# Interface mutations in a nanobody against pyrrolidone-carboxylate peptidase 1

The target was pyrrolidone-carboxylate peptidase 1 from *Saccharolobus solfataricus*.

Target sequence: MTVLLFGFEPFLEYKENPSQLIVEALNRSTILKEEVKGVILPVEYKKIEDVIVTKIRETKPILTLGIGLAPGRAKITPEKIAINYRYSREGDNAGKKYRGEKIDPLGQDGIFTNIPVEDLVDLLNENGIPAELSLSAGSYLCNNAMYIIIREARKYNSLGGFIHVPLHESYAARIQRSIPSMSLDTMIRGIKLSIEFILTNKNKKENLTLS

Starting nanobody, numbered sequentially along the chain: QVQLVESGGGLVQAGGSLRLSCAASGLTLSTYAIAWFRRAPGKEREFVAAISRGGGSTYYADSVKGRFTISRDHAKNTVSLQMNSLRPEDTAVYYCAAALLPKNRDLSSAEYYYYWGQGTRVTVSA

Backbone model:
């Protein structure tokens, strides 16, 4: 079986995207005998749904996990909920903006991930990897991707979720203002540990749907 | 590569003590829930003891409660099983097992554990 791992290309002033670096580092690796397939998403509203839907359909993964950059956060933040909402003041990499349109006109207003985000936060913090639960993935490309990932994962009776990461420390070292960052090694360790936990617990105690 | 290696087995008289150790390479044991299981000749594998990840909770089979103690040594990356007041019925091959489990999960089911050692033999003579 396969773990499908999405990251994003660079956008705005961020010439590097730690989510891309994490995904590239884990691509083709093996976690609990499952291969990780990495895919880099464009930062383009009009393209991300087709890429996600196609990759999930082709791969039929047991887990689809999106990774995104959240500038200004100091911790790894597993995301609880995606909202059916597009709103940004900045354009995407193709200049497209939305001002309140739904991602899925027939979809629910909000959908919960089915990965165990509360346990992931505990696990990461116990291992010295700063983490906290997030109740908002924003309303830009990351939330849009998360919404599609969870919706599609449910169609295939699989797991789908999203984790935001801080800026890479190399970016923070180059700018003059003080800004939260995390080392790439720490972020990779955190994502790898998260995947192992999810895989270990997917098929045990069929009560995951009742929590 | 991940390996779990048990040690400390051997022959002991009834009423005696042994200390088993589980050492790991390729993982940090404090990250994992760790359990000891045993298999006596001609019998199915049974739960002995477990310790939650981070060491917050310990669990024991009724047959060993009060006689066996599971503990962690974070500095050595090991988990130990101190076995006191040994009985002939404790004769078995003892296995160390590990998995990333939620802290509130029942730790006594062998099906939850992904990593397993090769086992160490304990013989308790009358």
């Amino acid at each position: 079986m396969t773990v499908l791992l999405f990251g994003f290309e660079p956008f705005l002033e961020y010439k590097e995207n730690p989510s891309q670096l994490i995904v590239e580092a884990l691509n083709r690796s093996t976690i609990l005998k499952e291969e990780v397939k990495g895919v880099i998403l464009p930062v383009e509203y009009k393209k991300i749904e087709d890429v996600i839907v196609t990759k999930i359909r082709e791969t039929k993964p047991i887990l689809t996990l999106g990774i995104g950059l959240a500038p200004g956060r100091a911790k790894i933040t597993p995301e609880k909920i995606a909202i059916n909402y597009r709103y940004s003041r900045e354009g995407d990499n193709a200049g497209k903006k939305y001002r309140g349109e739904k991602i899925d006109p027939l979809g629910q207003d909000g959908i919960f991930t089915n990965i165990p985000v509360e346990d992931l936060v505990d696990l990461l913090n116990e291992n010295g990897i700063p983490a906290e639960l997030s109740l908002s993935a924003g309303s830009y490309l990351c939330n849009n991707a998360m919404y599609i990932i969870i919706r599609e994962a449910r169609k295939y009776n699989s797991l789908g979720g999203f984790i935001h990461v801080p800026l890479h420390e190399s970016y923070a070292a180059r700018i003059q203002r003080s800004i939260p960052s995390m080392s790439l090694d720490t972020m990779i360790r955190g994502i790898k540990l998260s995947i192992e936990f999810i895989l270990t617990n997917k098929n045990k105690k069929e009560n995951l749907t009742l929590s | 590569q991940v390996q779990l290696v048990e040690s400390g087995g051997g022959l002991v008289q009834a009423g005696g003590s042994l200390r088993l150790s589980c050492a790991a390479s390729g993982l940090t044991l404090s990250t994992y829930a760790i359990a000891w299981f045993r298999r006596a000749p001609g019998k199915e594998r049974e739960f002995v003891a477990a310790i939650s990840r981070g060491g917050g909770s310990t669990y024991y089979a009724d047959s060993v409660k009060g006689r066996f103690t599971i503990s962690r040594d974070h500095a050595k990356n090991t988990v130990s099983l101190q076995m006191n007041s040994l009985r002939p019925e404790d004769t078995a091959v003892y296995y160390c097992a590990a998995a990333l489990l939620p802290k509130n999960r029942d730790l006594s089911s062998a099906e939850y554990y992904y990593y397993w050692g090769q086992g160490t033999r304990v013989t308790v003579s009358a």

All structures and effects on binding were computed rather than measured, and they may be mistaken.

## CDR3 and the target's helices

According to the prediction, L100Y in CDR3 made the binder far worse at holding the target. L100 had rested against the target's helical residues L193, E196 and F197, with a backbone hydrogen bond to N201, whereas the mutant could not be placed reliably. The larger, more polar tyrosine probably did not fit this mostly hydrophobic site.

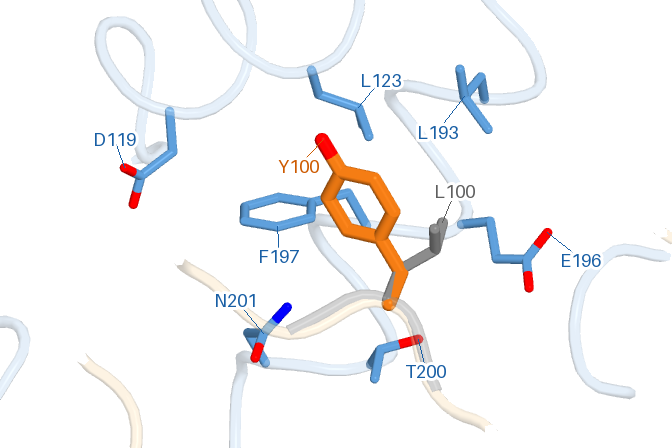
L100Y overlaid on the parent pose near target L193, E196 and F197, with the old side chain gray, the new one orange and target residues blue. Throughout, dashed lines are the polar contacts of just the one model drawn; the text goes by what most predictions agree on, which may be fewer bonds.

Bearing the E111W mutation in CDR3, the binder was predicted to bind far less strongly. E111 had only grazed target K204, yet the mutant had no dependable pose. So slight a contact did not explain the loss, although removing a negative charge near a lysine or adding a bulky ring may have contributed.

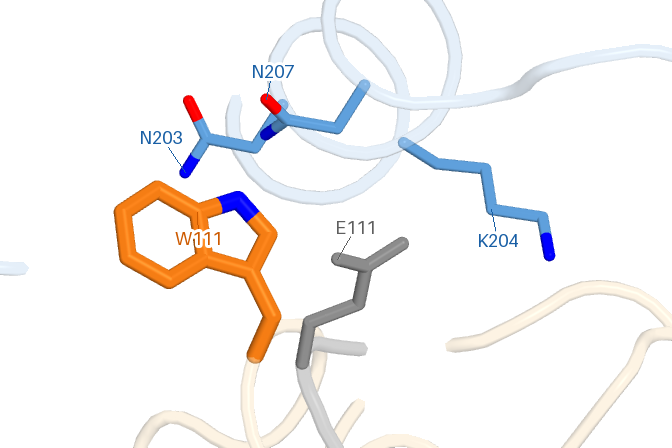
E111W beside target N203, K204 and N207.

The modelled effect of L101Q, also in CDR3, was strongly unfavorable. L101 had lain at the edge of target F197, T200 and N201, and no convincing complex emerged with glutamine. A nonpolar residue here may have supported the loop's shape, since its direct contacts were marginal.

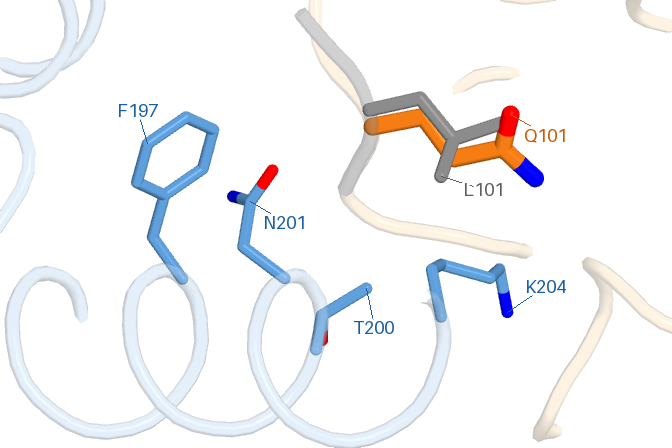
L101Q near target F197, T200, N201 and K204.

With K103H in CDR3, the binder was expected to bind far less readily. K103 had formed a salt bridge with target E126, and the mutant's position on the target was uncertain. Histidine is shorter than lysine and mostly uncharged at neutral pH, so it probably could not sustain that pairing.

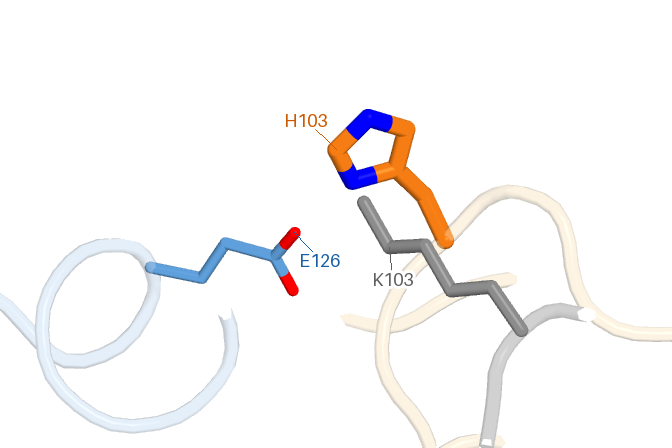
K103H and target E126.

## CDR1 and the later residues of CDR3

In the prediction, T31Y in CDR1 left the binder worse at holding the target. T31 had both touched and hydrogen-bonded to target N127. Tyrosine kept the contact but lost the bond, and binder L100 parted from target L193. A small polar side chain appeared to suit this spot better than a ring with a distant hydroxyl.

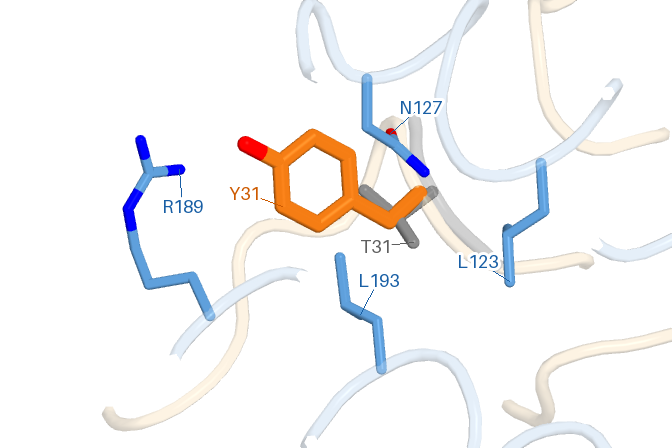
T31Y among target L123, N127, R189 and L193.

Carrying Y112F in CDR3, the binder had about the same predicted binding strength. Y112 had leaned on target K204, while phenylalanine only brushed T200. Neither the hydroxyl nor the K204 contact seemed essential in this background, and the mutation was not retained.

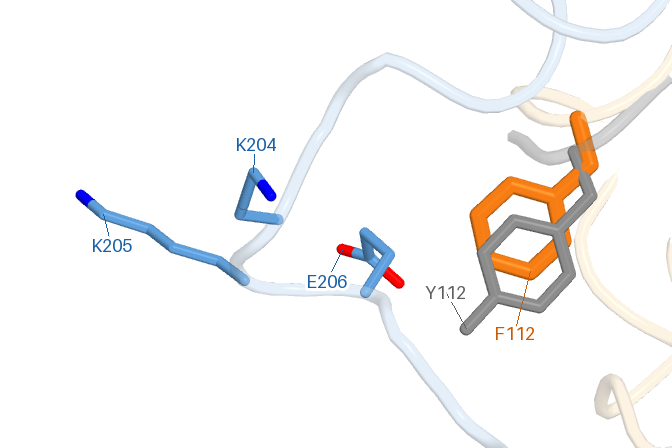
Y112F beside target K204, K205 and E206.

R105K in CDR3 had essentially no computed effect on binding. Arginine had made glancing contact with target N201 and K204. Lysine packed against K204 but brought like charges together, so the gain and the penalty may have cancelled. The parent sequence stayed as it was.

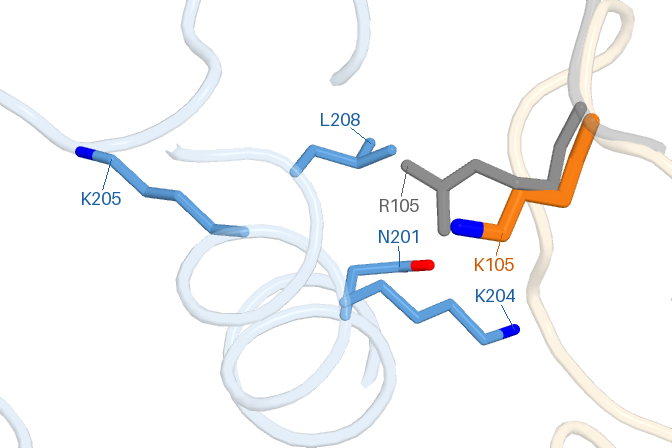
R105K near target N201, K204, K205 and L208.

Once Y32R was introduced in CDR1, the binder was predicted to bind far less readily. Y32 had lain against target E196 and hydrogen-bonded to it. Although arginine could in principle pair with glutamate, no reliable pose was found, suggesting that an opposite charge could not replace a rigid ring and a well-placed hydroxyl.

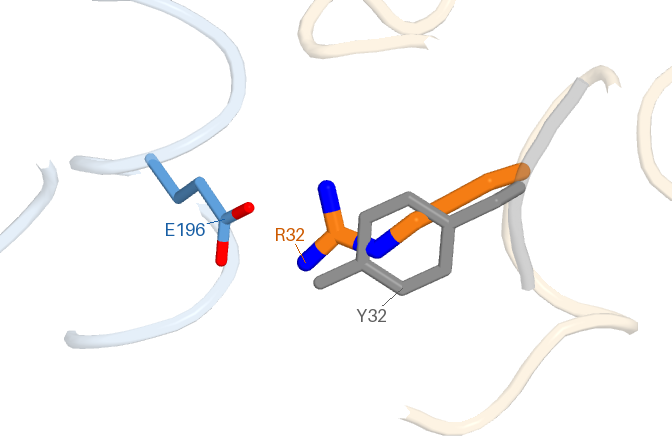
Y32R overlaid on the parent pose beside target E196.

According to the model, Y115F in CDR3 weakened the binder's hold on the target. The ring still met target L32, but the hydrogen bond to E196 went with the hydroxyl. The pose shifted, separating binder T31 from target N127 and costing binder Y32 its packing against E196. New contacts from binder L100, P102 and K103 to target L123, D122 and E126, respectively, did not compensate. The hydroxyl therefore appeared to help orient the binder.

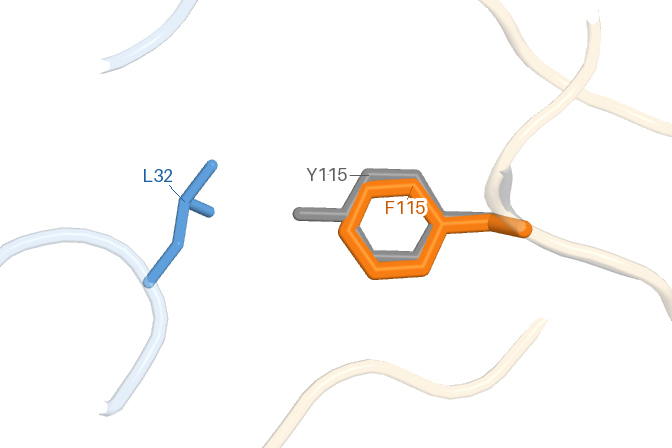
Y115F near target L32, with the parent binder overlaid on the new pose.

## The central stretch of CDR3

Bearing D106L, the binder was predicted to bind the target more strongly. D106 had made no persistent contact, whereas leucine packed against T209 in the target's C-terminal tail and formed a backbone-to-backbone hydrogen bond with L208. In the shifted pose, binder L100 gained packing with target L123 and binder Y115 with E196, while binder Y112 left K204. A nonpolar side chain, less costly to bury than aspartate, probably let the loop lie along the tail. This mutant became the parent sequence.

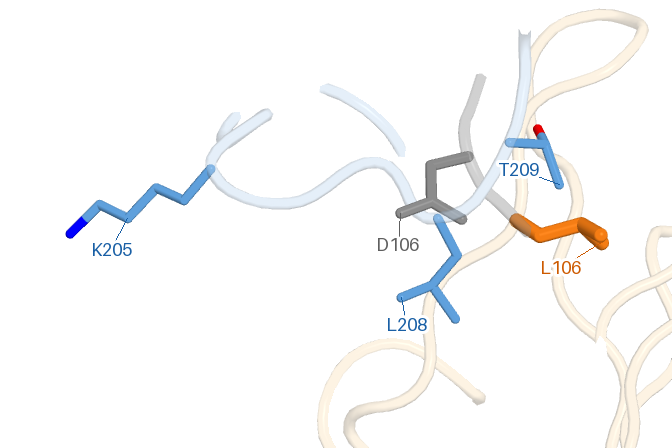
D106L beside target K205, L208 and T209.

The computed effect of the neighboring mutation L107V was favorable. Valine packed against target E206 as leucine had, and binder L106 gained a backbone hydrogen bond to target N207. The smaller, beta-branched residue may have encouraged an extended backbone suited to pairing with the tail. The parent sequence now carried both D106L and L107V.

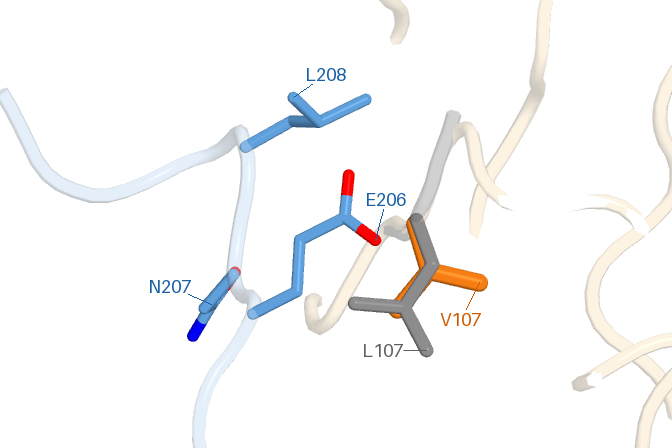
L107V near target E206, N207 and L208.

With L100V added, the binder was expected to bind less readily. Valine kept the contacts with target L123, E196, F197 and N201 but no longer reached L193. Binder Y32 also lost its packing against E196, and binder L106 its bond to N207. Valine seemed a poorer match than leucine for the shape of this site, and the mutation was dropped.

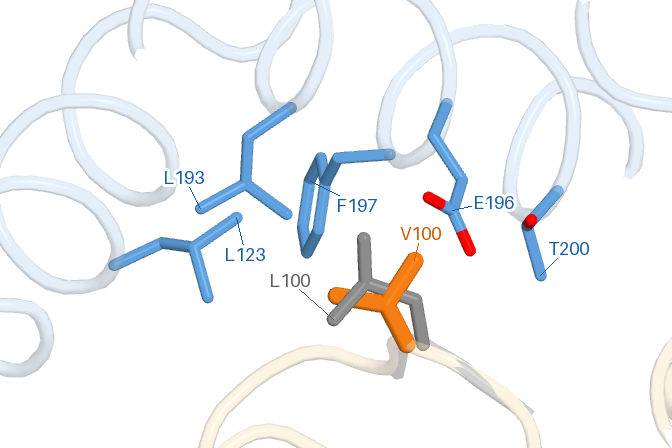
L100V among target L123, L193, E196, F197 and T200.

By the prediction, L106D, which restored the original aspartate while keeping V107, made the binder far worse at holding the target. Leucine's backbone bonds to target N207 and L208 and its packing against L208 and T209 all disappeared. The pose moved, and binder Y59, N104 and R105 lost contacts with target L208, T209 and K204, respectively. L106 thus appeared to support a wider network along the tail, and it remained in the parent sequence.

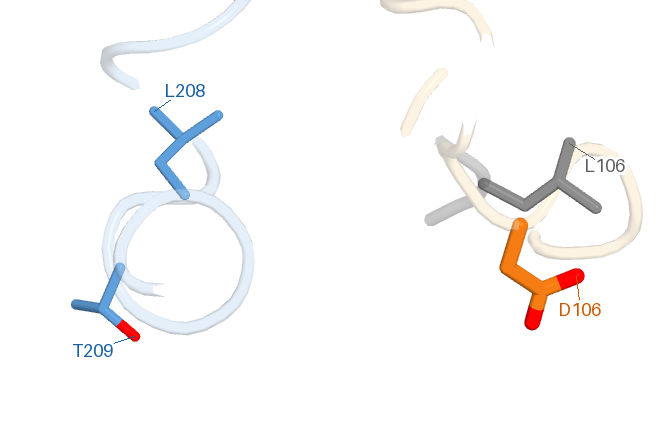
L106D beside target L208 and T209.

Carrying S109N, the binder bound with much the same modelled strength. Serine had scarcely met target E206, whereas asparagine made a backbone hydrogen bond to it. Binder Y112 also gained a bond to the E206 backbone, but binder S108 lost its packing against target L208. These changes seemed to balance, and the mutation was not carried forward.

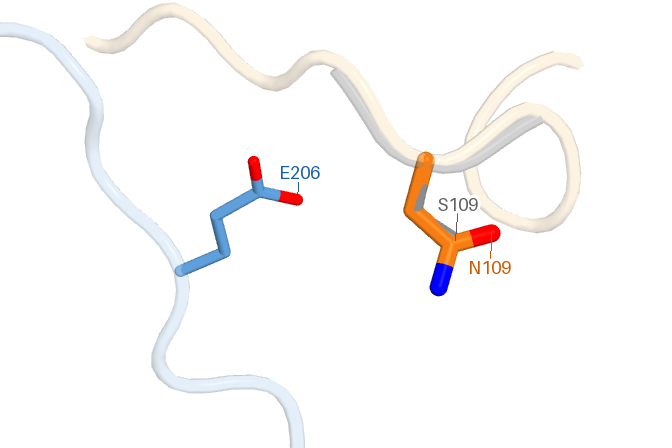
S109N and target E206.

L100I was unfavorable for predicted binding. Isoleucine preserved all of leucine's contacts and added target T200, but binder L106 lost its bond to target N207 and binder S108 its packing against L208. As with valine, branching close to the backbone may have disturbed the loop farther along, outweighing any local gain. Leucine was kept.

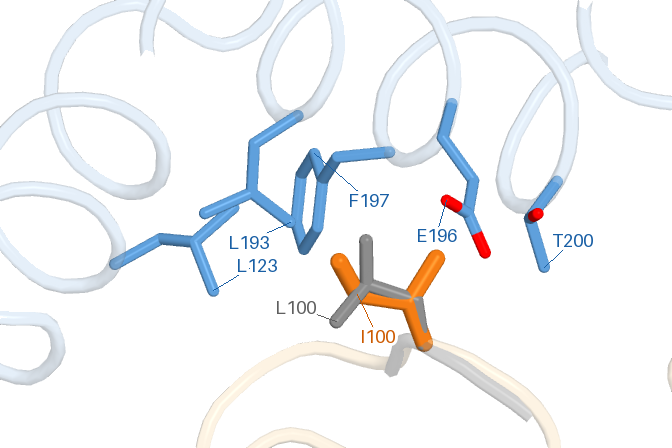
L100I among target L123, L193, E196, F197 and T200.

With R105T in place, the binder was predicted to bind about as before. Threonine kept the packing against target K204 and N207 but gave up arginine's hydrogen bonds to the backbone of N203, K204 and E206. Binder P102 and V107 gained contact with K204, while binder S108 and Y112 lost packing against L208 and E206, respectively. The arginine's bonds were apparently dispensable or offset, and the parent sequence was unchanged.

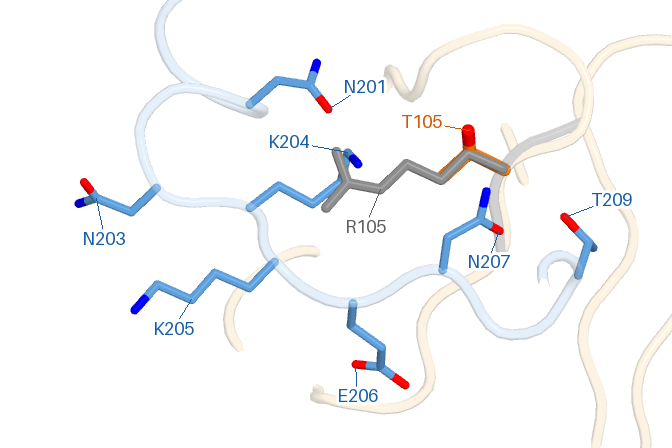
R105T near target N203, K204, E206 and N207.

According to the prediction, L106Q greatly weakened the binder's hold on the target. Glutamine kept none of leucine's contacts with target N207, L208 and T209. Binder Y59, L100 and N104 also lost contacts with target L208, L123 and T209, respectively, and a new salt bridge from binder R105 to target E206 did not make up for them. Since neutral glutamine fared poorly, as aspartate had, leucine's advantage probably lay in its hydrophobicity and not merely in its lack of charge.

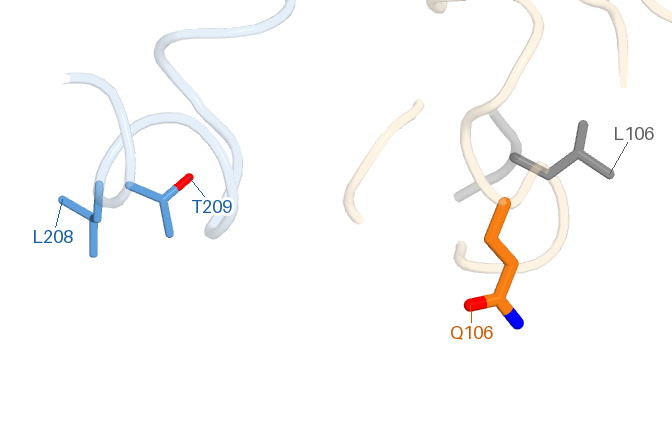
L106Q beside target L208 and T209.

## The interface as a whole

The best design carried D106L and L107V. Its predicted binding was far better than that of the starting nanobody, although its interface was modelled with only moderate confidence.

Final sequence: QVQLVESGGGLVQAGGSLRLSCAASGLTLSTYAIAWFRRAPGKEREFVAAISRGGGSTYYADSVKGRFTISRDHAKNTVSLQMNSLRPEDTAVYYCAAALLPKNRLVSSAEYYYYWGQGTRVTVSA

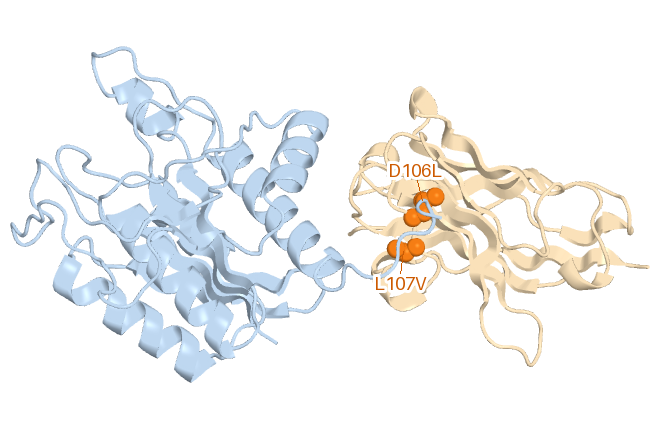
The final complex, with the target pale blue, the binder pale orange and the side chains changed by D106L and L107V as orange spheres.

Against the target's helices, the predictions favored leucine at binder position 100, seated among target L123, L193 and F197, over tyrosine, valine or isoleucine. Around it they favored specific polar pairings: the small T31 with target N127, the tyrosines Y32 and Y115 with target E196, and a lysine at 103, which paired with target E126 in the starting pose. Binder R53 also formed a salt bridge with E126 but was never varied.

Along the target's tail, the predictions favored hydrophobic leucine at binder position 106 and compact valine at 107, with the CDR3 backbone bonding to target residues E206 through T209. Binder positions 105, 109 and 112 tolerated the mutations tried, without benefit. The changes to avoid were a polar or acidic residue at 106, a bulky ring at 31 or 100, beta-branching at 100, arginine at 32, histidine at 103 and loss of the hydroxyl at 115. L101Q and E111W were also strongly disfavored, so a residue with little direct contact was not necessarily free to change.